# Fitting a minibinder to Immunity protein 22

This site poses a mixed chemical problem: its greasy leucines and aromatic rings lie among acidic side chains, so a binder must cover hydrocarbon without stranding charge. The target is Immunity protein 22 from Alysiella filiformis, possibly just one domain of it.

Target: MLLTDVSKRMVAIWLGTCDRDSEAELQYMNKTGKRKSQLSKDLNSPIDLDLFLWQTTDNDEILPVEQLVKQLHCDYDVDEIVRVAKEKGVLAGNRMFSYHFSEFTENEPNKSYCGLTFIGNFKMF

Starting design: GELTPGEMRALLAVLIRPLRRRIRRAIEEAAAVAPLTERSEFDITQSLKAEFFRSLPDYGLAAN

Here is the predicted structure of the unmutated complex.
């Protein structure tokens, strides 16, 4: 579940490799008629698209996690994110998504989010 | 220099609407050159949002 609090300046981070093709990846984030998106269901929260950011590597290239975070982060603590990612077994990937000014609490350990793993909540700048 | 919580809320309130407008304009400009796919529109949107989030610390430093 997402908890948004601008005063805390936290960002929730996911890393990994997308497990579906380009069209299915877009549909993961899209509402279908009156239904919530699968992303919203997986996060057990409504999605504020202003705070949500989905980033991809060039040509879906799989990068070591150090390079992945370094290239895609938005001025976060790269070393801390990489350290936690490695502790969780995420050593490489081609995707990073983030939810700004928010903290995420998992209710399903080791859940896959479109192929990505929830890394943690980190301090923004 | 860090932004206070009140300063950060004010900054976001002031900046979110122009960001949405900038995204809309970028999509319209791209569509004027060639038809967009859902993927290309999504990529334009995420690129502008990434630039926005990367720029927030600059505003924090200026606020000091």

The binder has 64 residues and meets the target with two helices. All structures and outcomes here are computed rather than measured. Each mutant is built on, and compared with, the best design so far. Residues are the binder's unless marked as the target's.

## F42Y+K49R+A50D

Should we expect these replacements to boost binding?

Result: No, expect a large decline. In helix 2, Tyr42 keeps phenylalanine's contacts, but Arg49 loses lysine's hydrogen bond to the target's Phe52 backbone. Asp50 puts a charge against the target's greasy Leu53, which may also be costly.

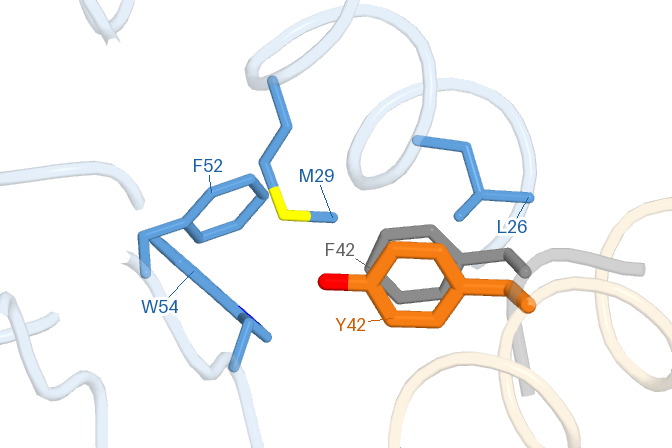
F42Y near target Leu26, Met29 and Trp54, with the old side chain gray, the new one orange and target residues blue. In every panel, a dashed line is a polar contact in that particular model; only those that persist from model to model count as bonds in the text.

## E2S+M8V+P57R

What is the verdict: tighter, looser or the same?

Result: About the same, as predicted. In helix 1, the shorter Val8 keeps target Val6 but loses target Phe101 and Phe125. In helix 2, Arg57 trades target Asp75 and Phe125 for Tyr76. Loop position 2 makes no steady contact.

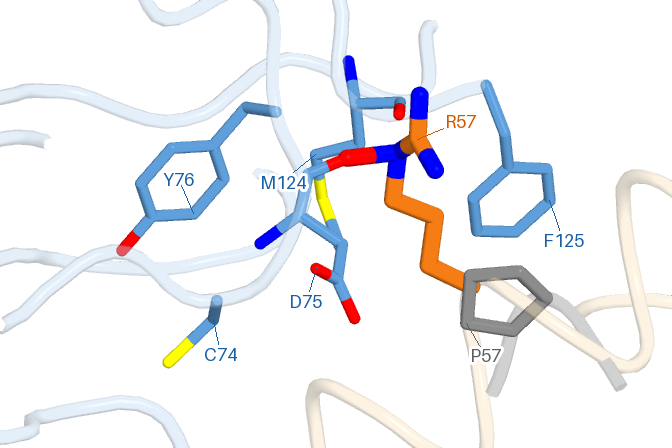
P57R near target Asp75, Tyr76 and Phe125.

## M8K+A62G

Is this mutant better, worse or a tie?

Result: Better in the prediction, and both replacements are carried forward. Lys8 gives up methionine's aromatic contacts for a salt bridge with target Asp5. The pose shifts, bringing Leu12 and Ile16 onto target Leu51. Loop position 62 has no steady partner, so lysine seems the likelier cause.

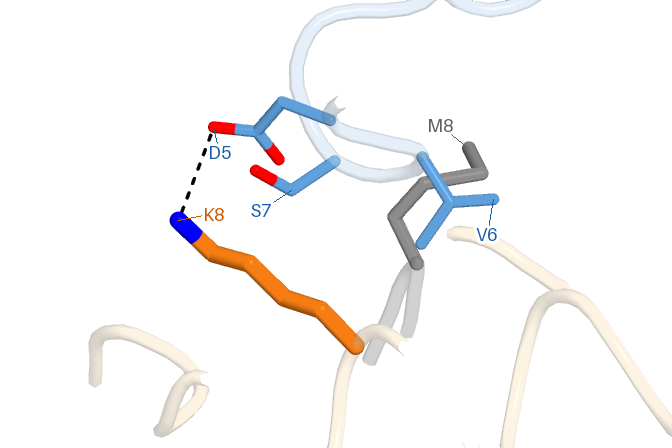
M8K near target Asp5 and Val6, with the old binder laid onto the new pose.

## L15V+R20K+F42Y

How does binding shift, if at all?

Result: Predicted binding shifts downward. In helix 1, Val15 settles against target Phe101 and Lys20 preserves the salt bridge to target Asp50. Tyr42 keeps its partners, but nearby Arg39 loses target Glu25 and Leu26, a possible source of the decline.

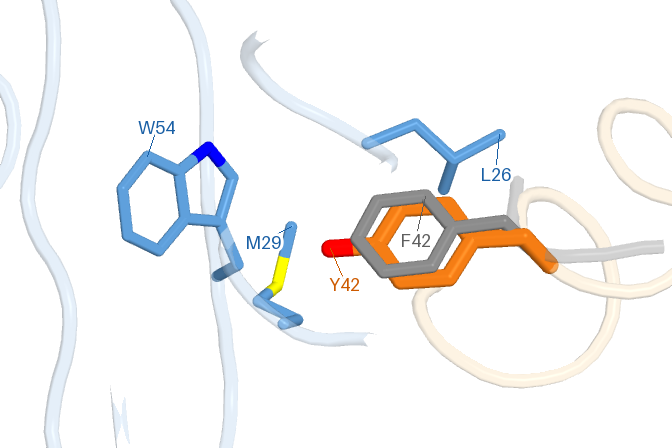
F42Y near target Leu26, Met29 and Trp54.

## L12H+R39K+S55G

Is a boost in binding likely?

Result: No, expect a steep decline. The more polar His12 hydrogen-bonds to target Asp48 but loses target Phe101. Lys39, lacking arginine's broad guanidinium group, forfeits hydrogen bonds to target Ser22 and the salt bridge to target Glu25. Ser55 offers little contact to lose.

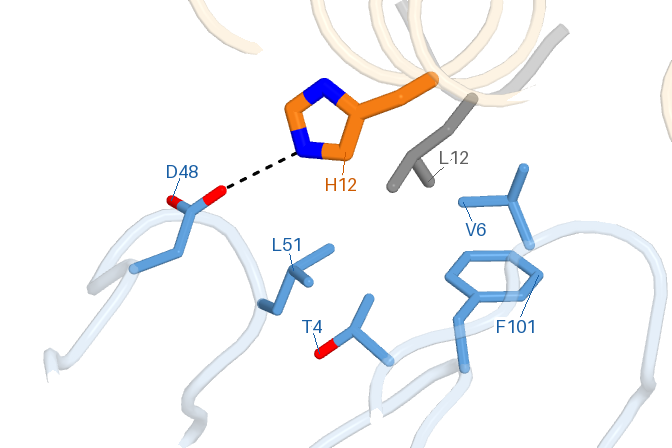
L12H near target Val6, Asp48, Leu51 and Phe101.

## L12D+A50M

Is binding tighter, looser or the same?

Result: Much looser, by prediction. Asp12 abandons leucine's contacts with target Val6, Leu51 and Phe101, probably because a carboxylate prefers water. Met50 adds bulk but no partner beyond target Leu53. The pose shifts and Lys8 loses its salt bridge.

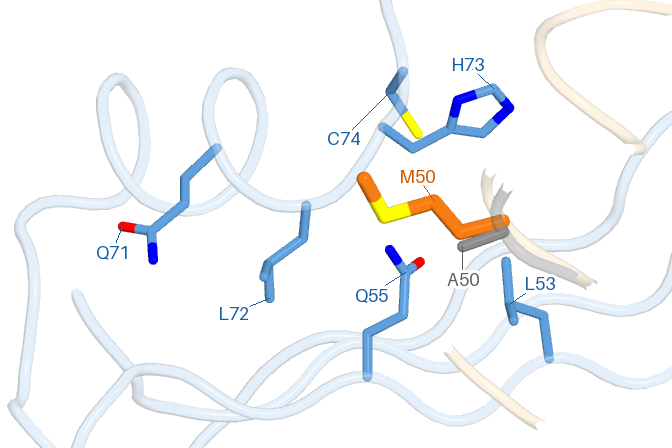
A50M near target Leu53, Gln55 and Leu72.

## L15Y+E38D+A63G

Which tag fits: better, worse or tie?

Result: Worse, as modelled. Tyr15 rests on target Phe101, but in helix 2, Asp38 loses glutamate's hydrogen bond to target Asn30 and only grazes target Leu26. Shorter reach is a plausible cost. Gly63, in the tail, brushes target Arg9.

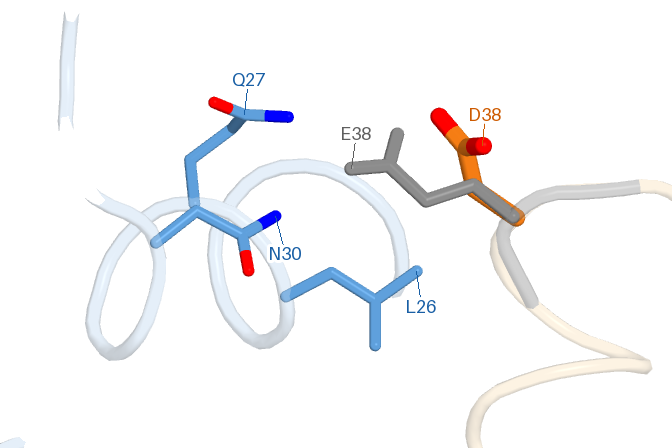
E38D near target Leu26 and Asn30.

## R39Y+L56N+A63V

Which way does binding move, if any?

Result: Predicted binding falls sharply, and the mutant cannot be placed reliably. Tyrosine cannot reproduce Arg39's salt bridge, and polar asparagine removes the leucine that covers target Phe101. These explanations are tentative without a trustworthy pose.

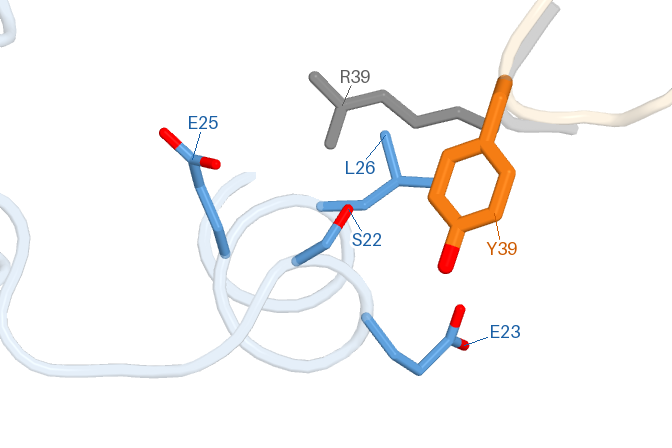
R39Y near target Ser22, Glu25 and Leu26, with the mutant laid onto the earlier pose.

## L12F+E38Q+N64R

Should we expect stronger binding?

Result: No, expect a decline. Phe12 keeps leucine's partners, while Gln38 loses the hydrogen bond to target Asn30 and terminal Arg64 finds no steady contact. Lys8 leaves target Asp5 and sits near target Arg9, a like charge, perhaps because the larger ring nudges helix 1.

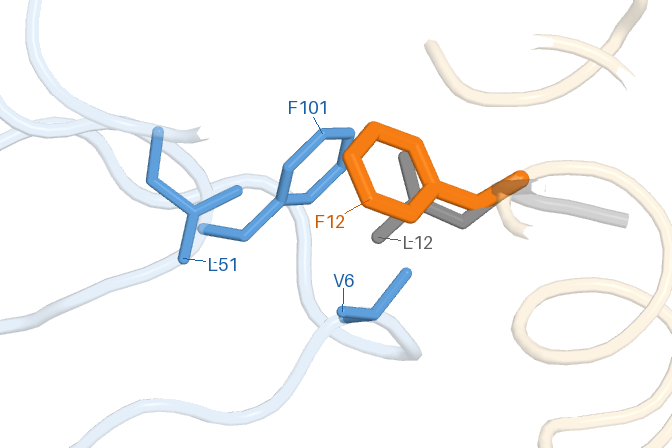
L12F near target Val6, Leu51 and Phe101, with the old binder laid onto the new pose.

## E38Y+S55P

Tighter, looser or unchanged?

Result: Looser in the prediction. Tyr38 retains target Leu26 and Asn30, and Pro55 gains target Asp75 and Tyr76. Yet their neighbours suffer: Arg39 loses its salt bridge and Leu56 leaves target Phe101. Proline, lacking a backbone NH, may distort helix 2.

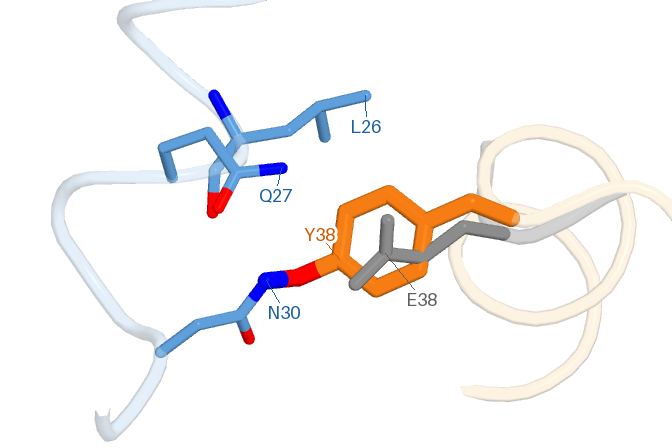
E38Y near target Leu26 and Asn30.

## A34G+E41K+G62A

Does this mutant rate as better, worse or a tie?

Result: A predicted tie. None of these positions touches the target steadily, before or after. Restoring Ala62 without evident cost points to Lys8 as the source of the earlier gain. Glu38 loses its hydrogen bond here too, so that bond seems dispensable.

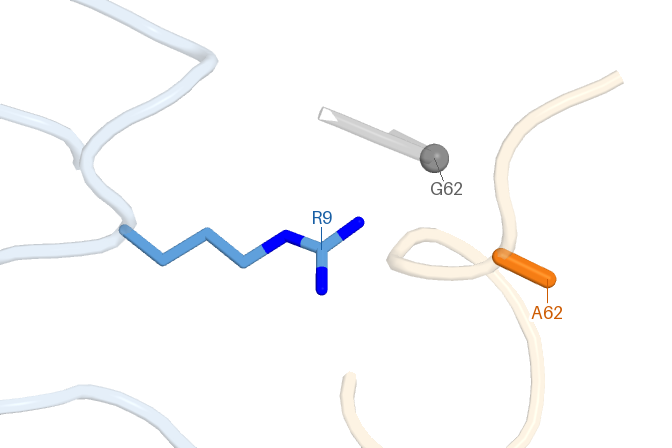
G62A near target Arg9, with the old binder laid onto the new pose.

## L19H+E38D+A50Y

Does binding shift, and in which direction?

Result: Computed binding shifts downward. Tyr50 reaches beyond target Leu53 to Gln55, Leu72 and Cys74, but the pose moves and Lys8 loses its salt bridge, possibly to accommodate the ring. Asp38 again only grazes target Leu26, and His19 in helix 1 has no steady partner.

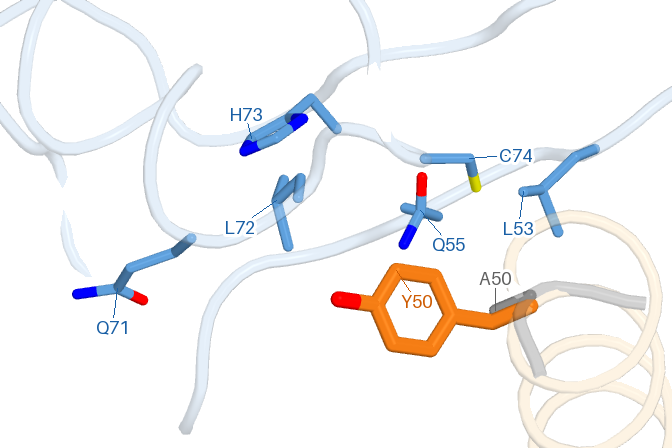
A50Y near target Leu53, Gln55, Leu72 and Cys74.

## F42M+F53N+N64R

Will these replacements boost binding?

Result: No, expect a large decline, with no dependable pose. Helix 2 loses both Phe42, which lies against target Leu26, Met29 and Trp54, and Phe53, which meets target His100. Flexible methionine and small, polar asparagine probably cannot replace those flat surfaces.

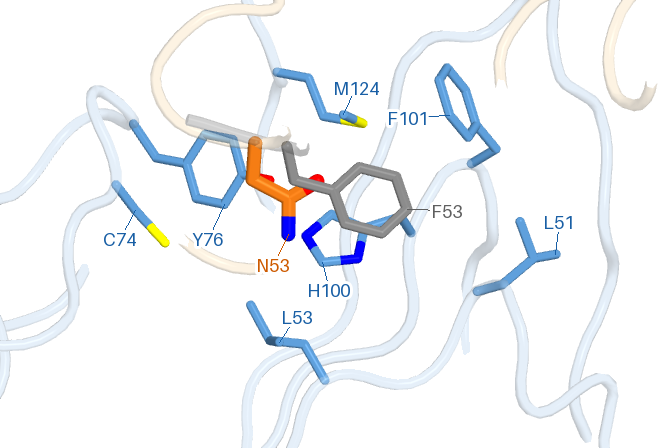
F53N near target Leu51, Leu53, Cys74 and His100.

## K8M+I16R+S47A

What is the call: tighter, looser or the same?

Result: Looser, as computed. Met8 regains target Phe101 and Phe125 but cannot pair with target Asp5. Arg16 forms salt bridges with target Asp48 and Asp50, yet the pose shifts and both it and Leu12 leave target Leu51. Position 47 makes no steady contact.

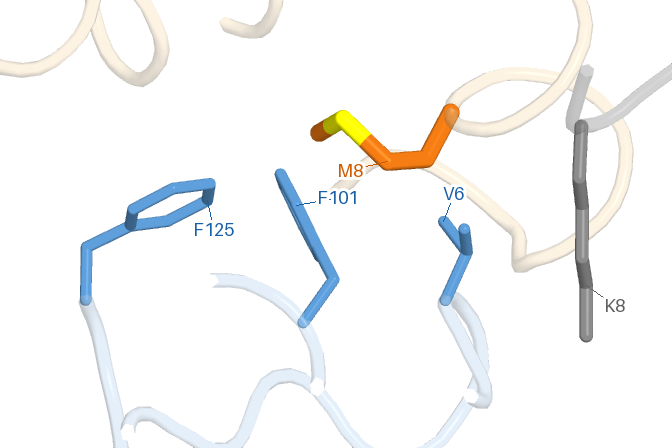
K8M near target Val6, Phe101 and Phe125, with the old binder laid onto the new pose.

## L19E+R20G+D58P

Better, worse or a tie?

Result: Worse, by prediction. Gly20 removes the salt bridge to target Asp50, Pro58 removes the one to target Arg9, and Glu19 finds no partner. Glycine and proline may also weaken their helices.

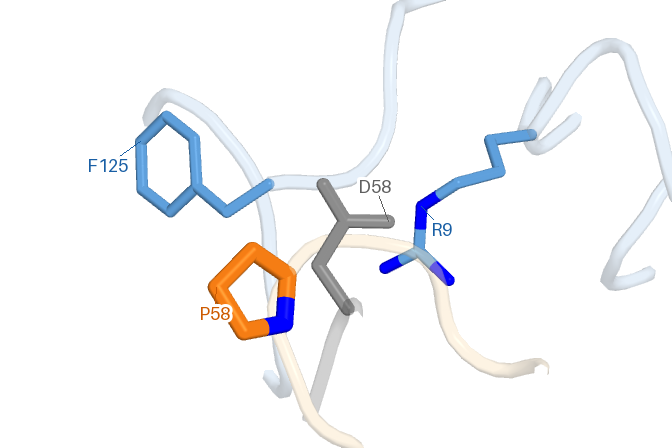
D58P near target Arg9 and Phe125.

## K8E+S47A+N64Q

How, if at all, does binding change?

Result: Predicted binding shifts downward. Glu8 touches target Val6 and Ser7, but reversing the charge removes the pairing with target Asp5, a likely cost. Ile16 also leaves target Leu51. Ala47 and Gln64 make little or no contact.

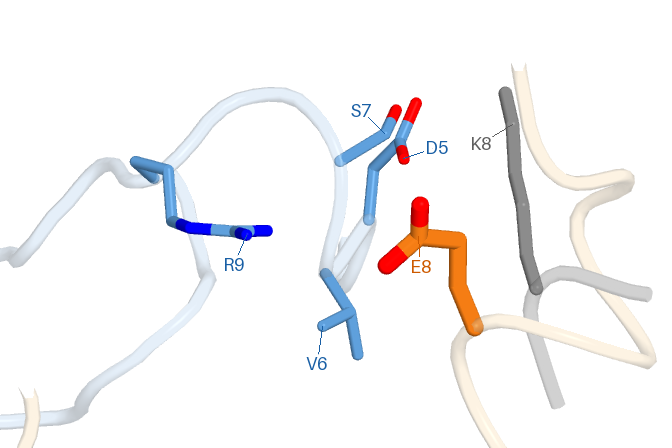
K8E near target Asp5, Val6 and Ser7.

## A10E+P18R+P57K

Should we expect a boost in binding?

Result: Yes, a boost is likely, and these replacements are kept. Where Pro57 only brushes target Arg9, Lys57 lies against target Phe125 and forms a salt bridge with target Asp75. Glu10 and Arg18 have no steady target contact, though removing proline may stabilize helix 1. The credit cannot be divided. Lys8 loses its contacts, so the gain evidently does not need its salt bridge.

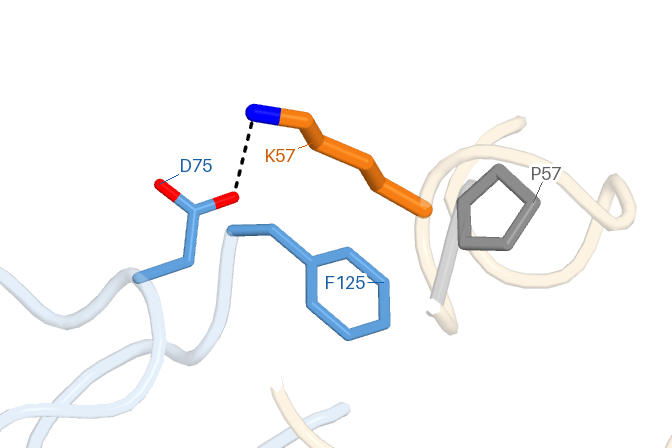
P57K near target Asp75 and Phe125.

## What this target wants

The best design overall carries M8K+A10E+P18R+P57K+A62G. It is predicted to bind far better than the start, with a confidently modelled interface.

Final design: GELTPGEKRELLAVLIRRLRRRIRRAIEEAAAVAPLTERSEFDITQSLKAEFFRSLKDYGLGAN

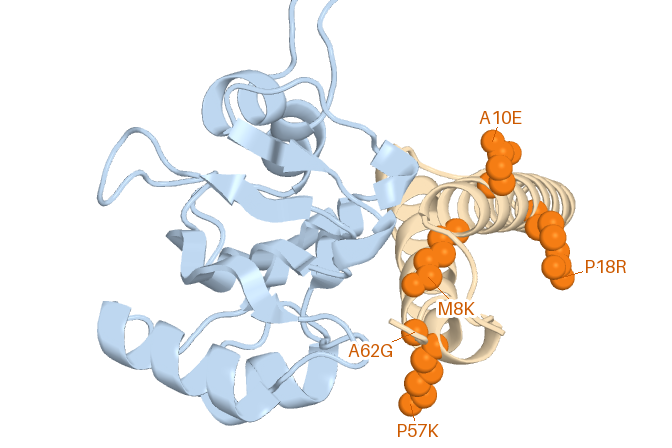
The final complex, with the target pale blue, the binder pale orange and side chains that differ from the start as orange spheres.

Because replacements come in groups, each preference is an inference. The predictions favor a hydrophobic core: Leu12 against target Val6 and Phe101, Phe42 against target Leu26, Met29 and Trp54, Phe53 against target Leu51, Leu53, Cys74 and His100, and Leu56 against target Phe101 and Phe125. They also favor keeping Ile16, Glu38 and a small Ala50.

Around that core, they favor long, positive side chains facing acids: Arg20 with target Asp50, Arg39 with target Glu25, and Lys57 with target Asp75, a pairing that Arg57 does not make in its mutant. Gln46 and Lys49 hydrogen-bond to the target's backbone. Lysine is favored at position 8, although its salt bridge does not persist.

The predictions argue against polar residues in the core, bulk or charge at position 50, acid at position 8, and new glycines or prolines in the helices. Extra contacts alone do not make a mutant better.